# Mutating a nanobody against a BrnT family toxin

The target was a BrnT family toxin: MVYTDIQQWRCLVYIESLEIDDHILDKIETKHGITFEEVEEACLSDRRHIRRSREGLYKLFSQTAAGRYVLVVLVYLGSGNWKVVTAREMTDMERRLYSKATGGE

The starting nanobody, numbered sequentially like the target, was: EVQLVESGGGLVQPGGSLRLSCAASGYTISGLLVGWYRQAPGKGREFVAAISYDGDTVYADSVKGRFTISRDNSKNTVYLQMNSLRAEDTAVYYCAAEDQFDPDKEYWGQGTQVTVSS

Backbone model:
């Protein structure tokens, strides 16, 4: 069940599609240097971890194919369809928490 | 608006213990990622430990097993329990907090001195 798994760092979530408004896409590229292709890579990666937040927002922590540590903020639209609210690189503390969770140290 | 105030630093002999506190005001600490960094004279700032809003923790290898980070939401405070202290732990310790969505909302305390000396 998607919602039960989302509250943990290692959530399994089905993603059929990602939407992004043009101005958000422009913002993540110009401000953060993140392309939509990188957002897609992060969201579909086996190394992704999704956490549910309040108000229907989800935080997806992941790595791109090139290994960039990114956070994608999503809202669920139903039927496997998601909307990208924003994307950025992880902070130092976020990377450390994520690496512990994914590294199996 | 948001303020972090560290306390609990001091002078201690090797093998001793200290407990640092990071008290927050102007924001509830439960929504923040909170951690400790330290800086020794002439060195760069280094990560020590962090605790997420849901209680997950992570430690630098140099302190793992000796230091414990914890959170008390009722007192809006994060603690760093430091045991088995060594001379190389001597540094100014800084509490840092960041918003889980907007990293531009980043906050730092003024620092508290920890000195481990025989």
């Amino acid at each position: 069940m998607v919602y039960t798994d989302i509250q943990q760092w290692r959530c399994l979530v089905y993603i059929e599609s990602l939407e992004i408004d043009d101005h958000i896409l422009d913002k993540i590229e110009t401000k953060h240097g993140i392309t939509f292709e990188e957002v897609e890579e992060a969201c579909l990666s086996d190394r992704r971890h999704i956490r549910r937040s309040r108000e229907g927002l989800y935080k997806l922590f992941s790595q791109t194919a090139a290994g960039r540590y990114v956070l994608v903020v999503l809202v669920y639209l139903g039927s496997g369809n998601w909307k990208v609210v924003t994307a950025r690189e992880m902070t130092d503390m976020e990377r450390r928490l994520y690496s512990k969770a994914t590294g199996g140290e | 608006e948001v303020q972090l105030v560290e306390s609990g630093g001091g002078l201690v002999q090797p093998g001793g213990s200290l407990r640092l506190s990071c008290a927050a005001s102007g924001y509830t600490i439960s929504g923040l990622l909170v951690g400790w960094y330290r800086q020794a004279p002439g060195k760069g700032r280094e990560f020590v430990a962090a605790i997420s809003y849901d209680g997950d923790t992570v430690y630098a290898d140099s302190v793992k097993g000796r230091f414990t980070i914890s959170r008390d939401n009722s007192k809006n405070t994060v603690y760093l329990q430091m045991n088995s202290l060594r001379a190389e732990d001597t540094a100014v310790y800084y509490c840092a907090a960041e918003d889980q969505f907007d990293p531009d909302k980043e906050y730092w305390g003024q620092g508290t001195q920890v000195t481990v000396s025989s």

All the structures and outcomes described here were predicted by computation, and none was measured in an experiment.

## Q100→E + F101→Y

The first mutant, Q100→E + F101→Y in CDR3, scored level with the starting design. F101 had rested against the target's S53, L57, K59 and V73, while its backbone hydrogen-bonded to target R88. Tyrosine lay against target R54 instead. Next door, E100 formed a hydrogen bond to target S53, and its backbone switched partners from target R88 to K59. The contacts were rearranged for no apparent gain, so the starting design remained the current lead.

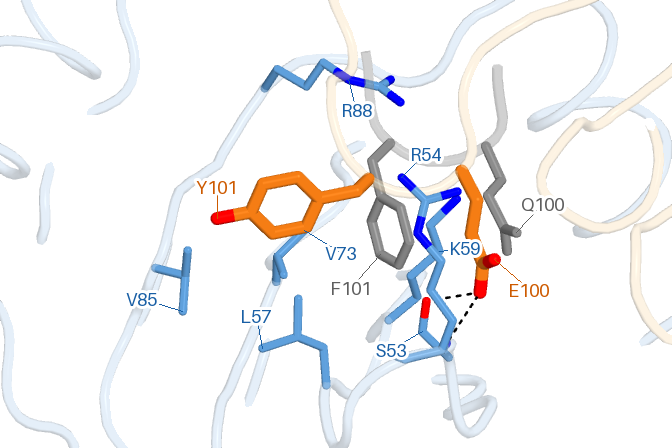
Q100→E + F101→Y, with old side chains in gray, new ones in orange and target residues, including S53, R54, K59 and R88, in blue. Throughout, dashed lines are the polar contacts of just the one model drawn; the discussion ignores those that don't recur across predictions.

## L33→R + D54→W + T57→S

With L33→R in CDR1 and D54→W + T57→S in CDR2, predicted affinity decreased sharply. The mutant could not be placed reliably on the target, so only the old contacts offered clues. L33 had nestled against the target's M93, E94 and L97, D54 had formed a salt bridge with target R51, and the T57 backbone had bonded to target K100. Putting a charge on a largely hydrophobic patch while removing an ion pair was a plausible cause.

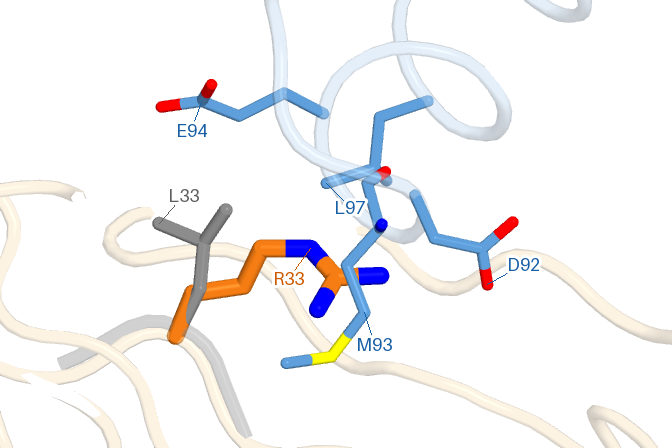
L33→R near target D92, M93, E94 and L97, with the mutant superimposed on the earlier pose.

## V58→L + E106→R

The predicted effect of V58→L in CDR2 and E106→R in CDR3 was negative. Leucine touched the same target residues as valine, namely R96, L97 and K100. E106 had lacked a stable partner on the target, and arginine only grazed target T91. These small differences did not explain the decline.

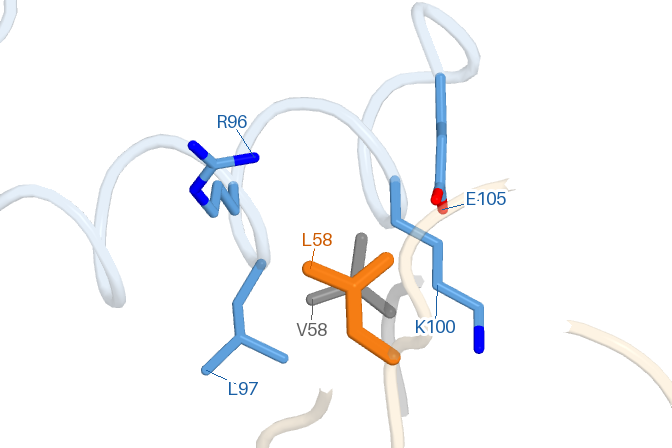
V58→L beside target R96, L97, K100 and E105.

## Q100→E + F101→L

With Q100→E + F101→L in CDR3, predicted affinity increased. Where the neutral glutamine had hydrogen-bonded to target K59, glutamate formed salt bridges with the target's R54 and K59 and a hydrogen bond to its S53. L101 sat against target R54, K59 and V73 and preserved the backbone bond to R88. The binder's D99 also paired with target R54.

This mutant differed from the first only in having leucine rather than tyrosine at 101, which suggested that the smaller side chain let the acidic loop settle against the target's positive charges. It became the current lead.

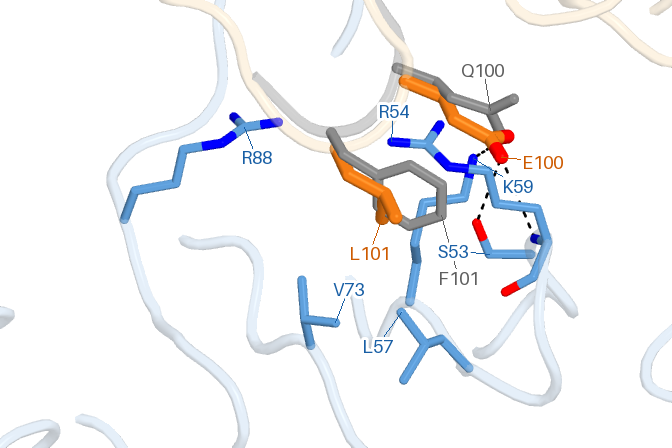
Q100→E + F101→L among target S53, R54, L57, K59, V73 and R88.

## A96→Q

A96→Q, at the base of CDR3, left predicted affinity essentially unchanged. Alanine had only just reached target M93, and the longer glutamine made fuller contact with it. The backbone hydrogen bond to target R88 passed from the binder's L101 to E100. The added contact brought no evident benefit, and alanine stayed.

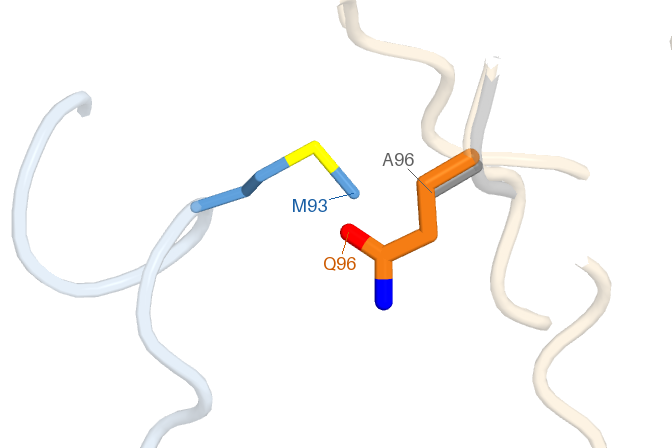
A96→Q next to target M93.

## Y53→V + L101→G + D104→E

Combining Y53→V in CDR2 with L101→G + D104→E in CDR3 gave a mutant that scored below the current lead. Valine lost the tyrosine's contacts with target K59 and the backbone of target R52. Glycine gave up the leucine's packing against target R54, K59 and V73, along with the bond to R88.

E104 kept the aspartate's salt bridge to target K31 and added another to K27, but the bridges from binder D54 to target R51 and from binder E100 to target K59 disappeared. Stripping the side chain from 101 was a likely cost, although it was not tested alone.

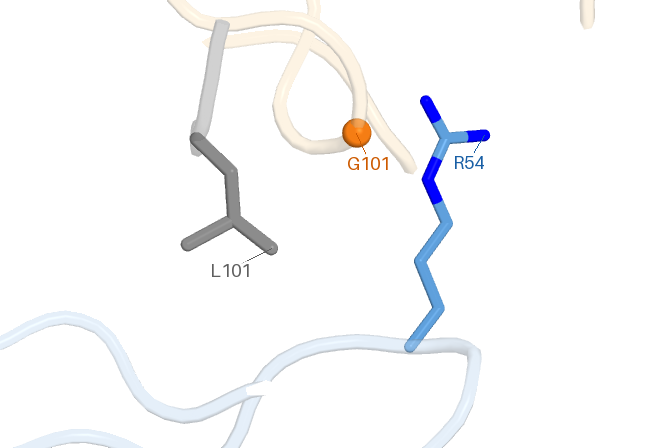
L101→G near target R54, with the earlier binder superimposed on the new pose.

## S52→E

The predicted effect of S52→E in CDR2 was neutral. Serine had merely brushed target L97, whereas glutamate leaned on it and formed a salt bridge with target K59. Meanwhile, the binder's E100 lost its own bridge to that lysine, so one ion pair may simply have replaced another. The mutation was not kept.

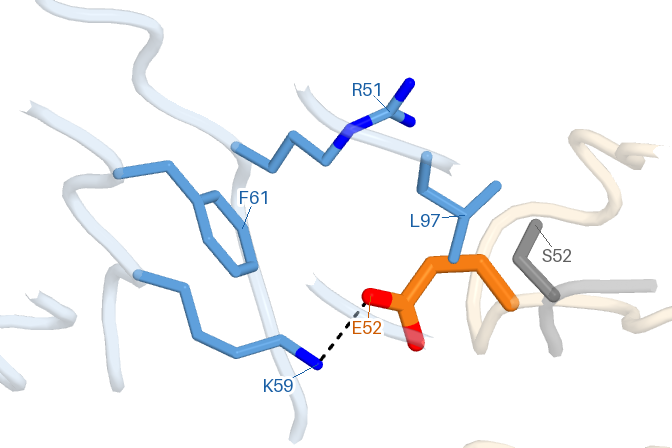
S52→E with target R51, K59, F61 and L97.

## L33→D + D54→G + V58→I

After L33→D in CDR1 and D54→G + V58→I in CDR2, the modelled interface deteriorated badly, and the binder shifted on the target. Glycine lost the salt bridge to target R51, which D33 took over while still lying against target M93 and L97. I58 kept the valine's partners, but the binder's Y37 lost its packing against target M93, and E98 its hydrogen bond to target T91. A carboxylate is costly to bury among hydrophobic side chains, which may have contributed.

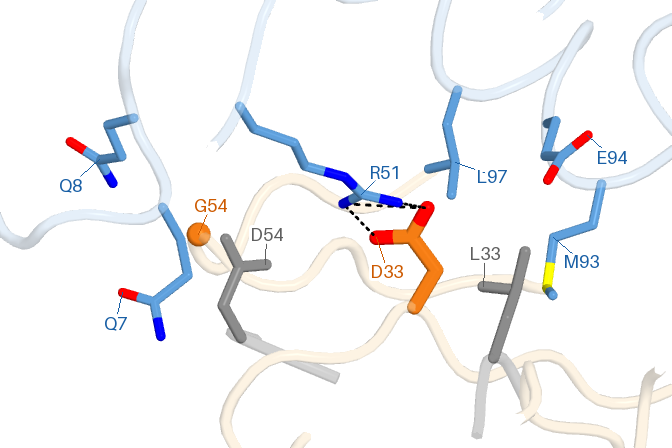
L33→D + D54→G with target residues including R51, M93, E94 and L97.

## L33→Y + L101→M

The mutant carrying L33→Y in CDR1 and L101→M in CDR3 was expected to be a much weaker binder. Tyrosine reached target F61 but no longer covered M93. Methionine lay against target R54 and L57, without the leucine's contacts to K59, V73 and R88. Both replacements were fairly hydrophobic, so shape probably mattered at one or both sites.

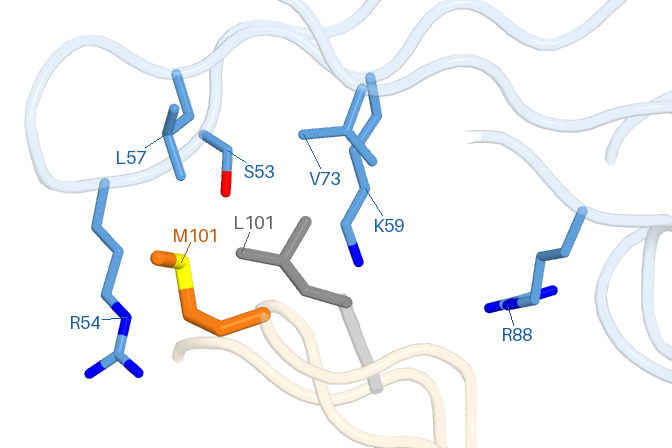
L101→M among target S53, R54, L57, K59, V73 and R88.

## A50→Y + D54→Q + D56→W

The CDR2 mutant A50→Y + D54→Q + D56→W scored far below the current lead, and its position on the target was uncertain. Previously, A50 had fitted against target M93, both aspartates had paired with target R51, and D56 had also hydrogen-bonded to target W9. Crowding by the new rings, the loss of negative charge, or both could have been responsible.

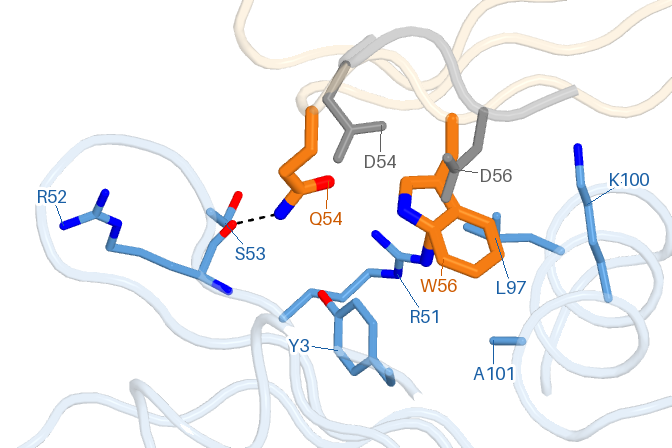
D54→Q + D56→W with target residues including R51, R52, L97 and K100.

## A96→L

A96→L in CDR3 made no appreciable difference to predicted affinity. Like glutamine before it, leucine made closer contact with target M93, and the backbone bond to target R88 again moved from binder L101 to E100. Neither a polar nor a hydrophobic extension had helped, so the current lead kept alanine.

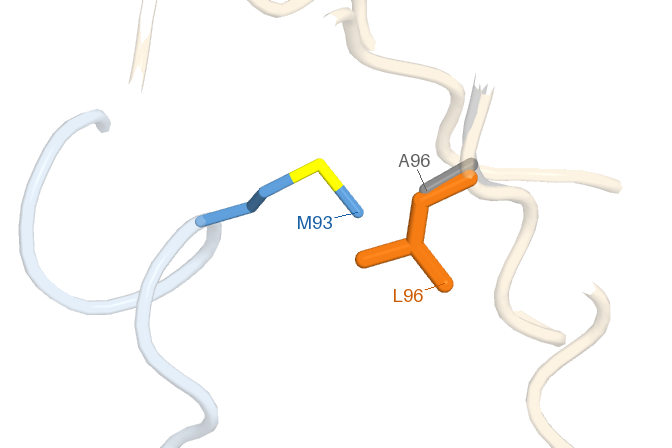
A96→L next to target M93.

## Y53→S

With Y53→S in CDR2, the modelled interface improved. Tyrosine had lain against target K59 and hydrogen-bonded to the backbone of target R52, while serine made only glancing contact with K59. The backbone bond to target R88 moved from binder L101 to E100, but that had also happened in neutral mutants. The contacts thus gave no clear explanation, though removing the ring may have eased crowding. This mutant became the current lead.

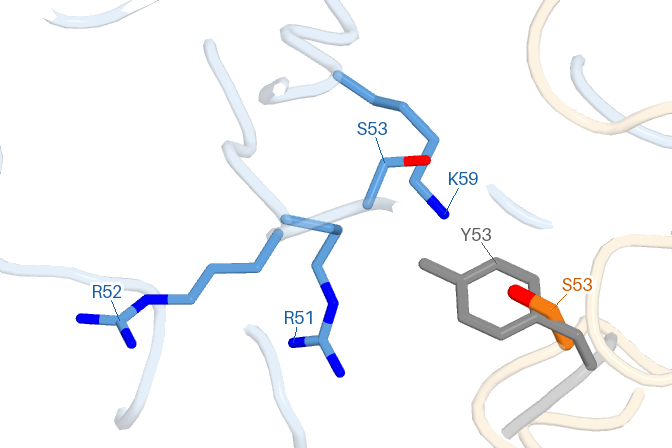
The binder's Y53→S beside the target's R51, R52, S53 and K59.

## S53→T

S53→T, at the same binder position, scored on a par with the current lead. Threonine turned the faint contact with target K59 into a hydrogen bond, and binder L101 regained its backbone bond to target R88. Either small hydroxyl side chain seemed acceptable here, and serine was retained.

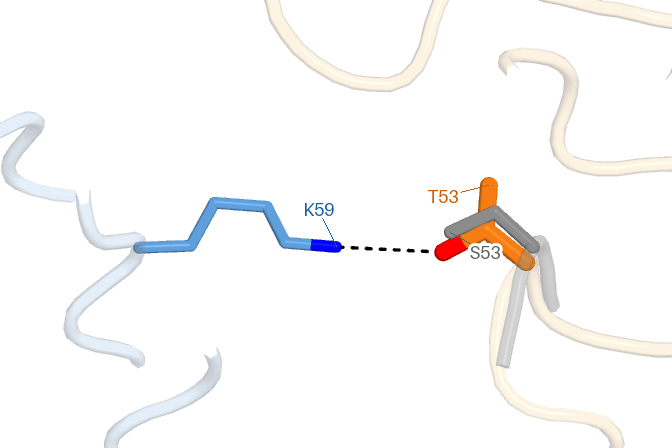
The binder's S53→T beside target K59.

## G31→T + D54→V

G31→T in CDR1 together with D54→V in CDR2 had a strongly negative predicted effect. Threonine, like glycine, hardly reached target R54. Valine could not maintain the aspartate's salt bridge with target R51, and binder E100 lost its packing against target K59. The missing charge at 54 was the more obvious suspect, although replacing a glycine could also have strained CDR1.

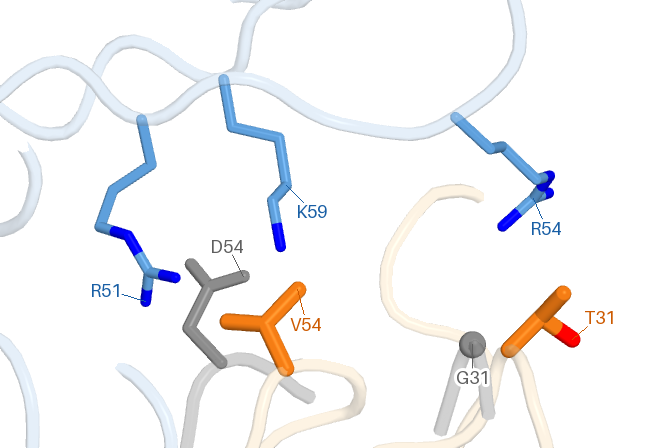
G31→T + D54→V with target R51, R54 and K59.

## L33→I + S52→E + S53→T

The mutant with L33→I in CDR1 and S52→E + S53→T in CDR2 was expected to be a stronger binder. Isoleucine stayed against target M93 and E94 but let go of L97. E52 covered that leucine and, unlike serine, formed salt bridges with target R51 and K59, while T53 only skimmed the lysine. The binder's D56 gained a bridge to target K100, as did E100 to target R54.

S52→E and S53→T had each been neutral in earlier mutants, and L33→I was never tried alone, so the gain could have come from isoleucine or from the combination. All three were carried into the current lead.

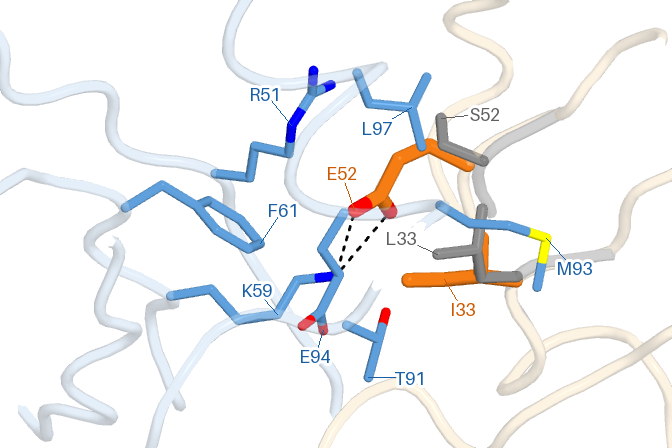
L33→I + S52→E with target residues including R51, K59, M93, E94 and L97.

## G35→V + P103→S

With G35→V in CDR1 and P103→S in CDR3, predicted affinity decreased steeply. Valine pressed against target M93, which glycine had scarcely touched, but the binder's I33 and E98 lost their hold on that methionine, and Y37 lost its hydrogen bond to target D92. Serine kept the proline's contact with target R88 but not with T91. The added bulk at 35 may have displaced the target helix from its other partners.

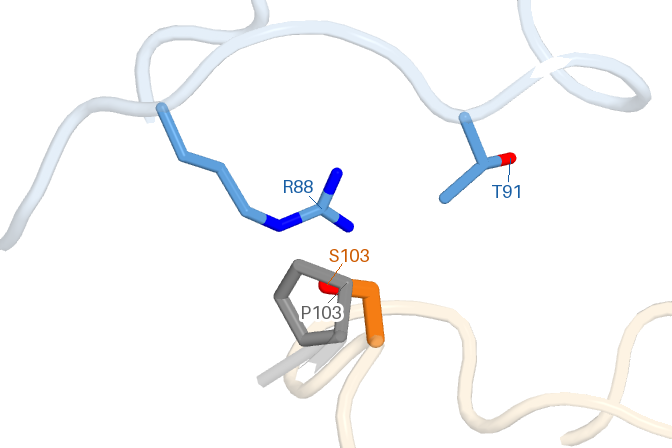
P103→S beside target R88 and T91.

## E52→H

The CDR2 mutant E52→H scored below the current lead. Histidine still lay against target R51 and L97, but the salt bridges to R51 and K59 were gone. In CDR3, E100 lost its bridge to target R54, and the backbone bonds to target R88 disappeared. Because the local packing survived, this single mutation suggested that negative charge at 52 mattered in this background.

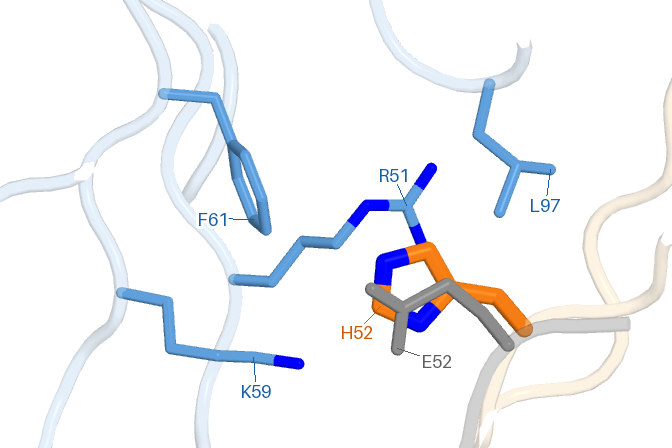
E52→H with target R51, K59, F61 and L97.

## G35→N + P103→G + D104→N

After G35→N in CDR1 and P103→G + D104→N in CDR3, the modelled interface deteriorated greatly. Asparagine at 35 met target M93, while the binder's Y37 and A50 came away from it and Y37 again lost its bond to target D92. Glycine retained little of the proline's packing against target R88 and T91, and the neutral N104 lost the salt bridge to target K31. Any of these changes could have contributed, and none was kept.

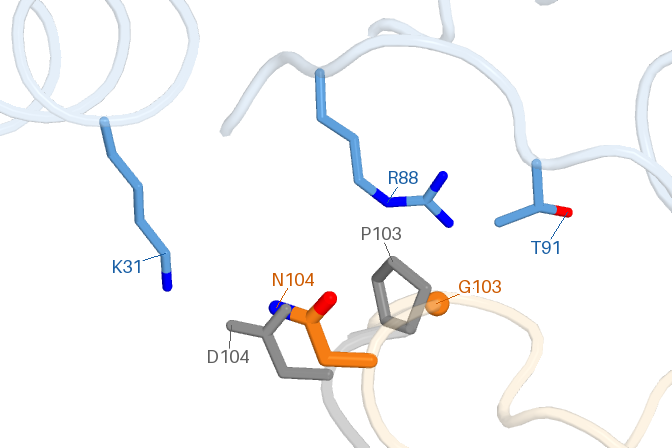
P103→G + D104→N with target K31, R88 and T91.

## The final design

The best design carried L33→I + S52→E + Y53→T + Q100→E + F101→L. It scored far above the starting nanobody, and its interface was predicted with confidence.

Its sequence was: EVQLVESGGGLVQPGGSLRLSCAASGYTISGLIVGWYRQAPGKGREFVAAIETDGDTVYADSVKGRFTISRDNSKNTVYLQMNSLRAEDTAVYYCAAEDELDPDKEYWGQGTQVTVSS

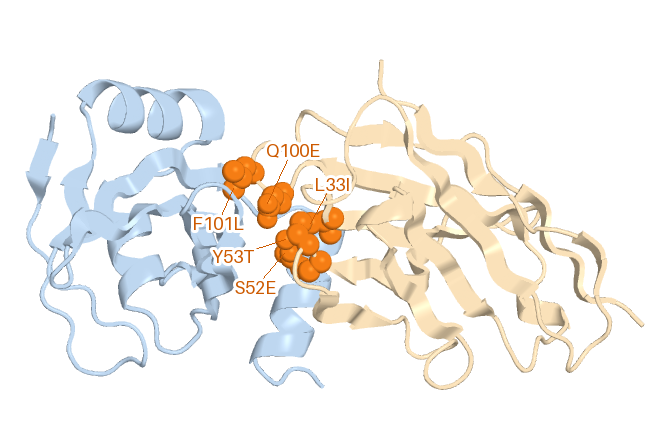
The whole final complex, with the target in pale blue, the binder in pale orange and the side chains that differ from the start as orange spheres.

## What this target wants from a binder

The predictions favored acidic side chains facing the target's basic residues. In CDR2, E52, D54 and D56 gathered around target R51 and between them also reached K59 and K100. In CDR3, D99 and E100 engaged target R54, E100 also met target K59, and D104 paired with target K31. Every mutant that replaced D54 had much lower predicted affinity, although each carried other mutations too.

They also favored a close fit around the target helix bearing M93 and L97. On the binder, that meant isoleucine or leucine at 33, small residues at 35 and 50, valine at 58 and the framework aromatics Y37 and F47, with hydrogen bonds from T57 and E98 on either side. Elsewhere, serine or threonine suited binder position 53, leucine at 101 worked well alongside E100, and P103 covered target R88 and T91.

The changes to avoid, judging mostly from combined mutations, were charged or aromatic residues at binder position 33, added bulk at 35 or 50, glycine at 101, loss of the proline at 103 and removal of the CDR2 acids. Extra contact alone, as at binder position 96, was not enough to increase predicted affinity.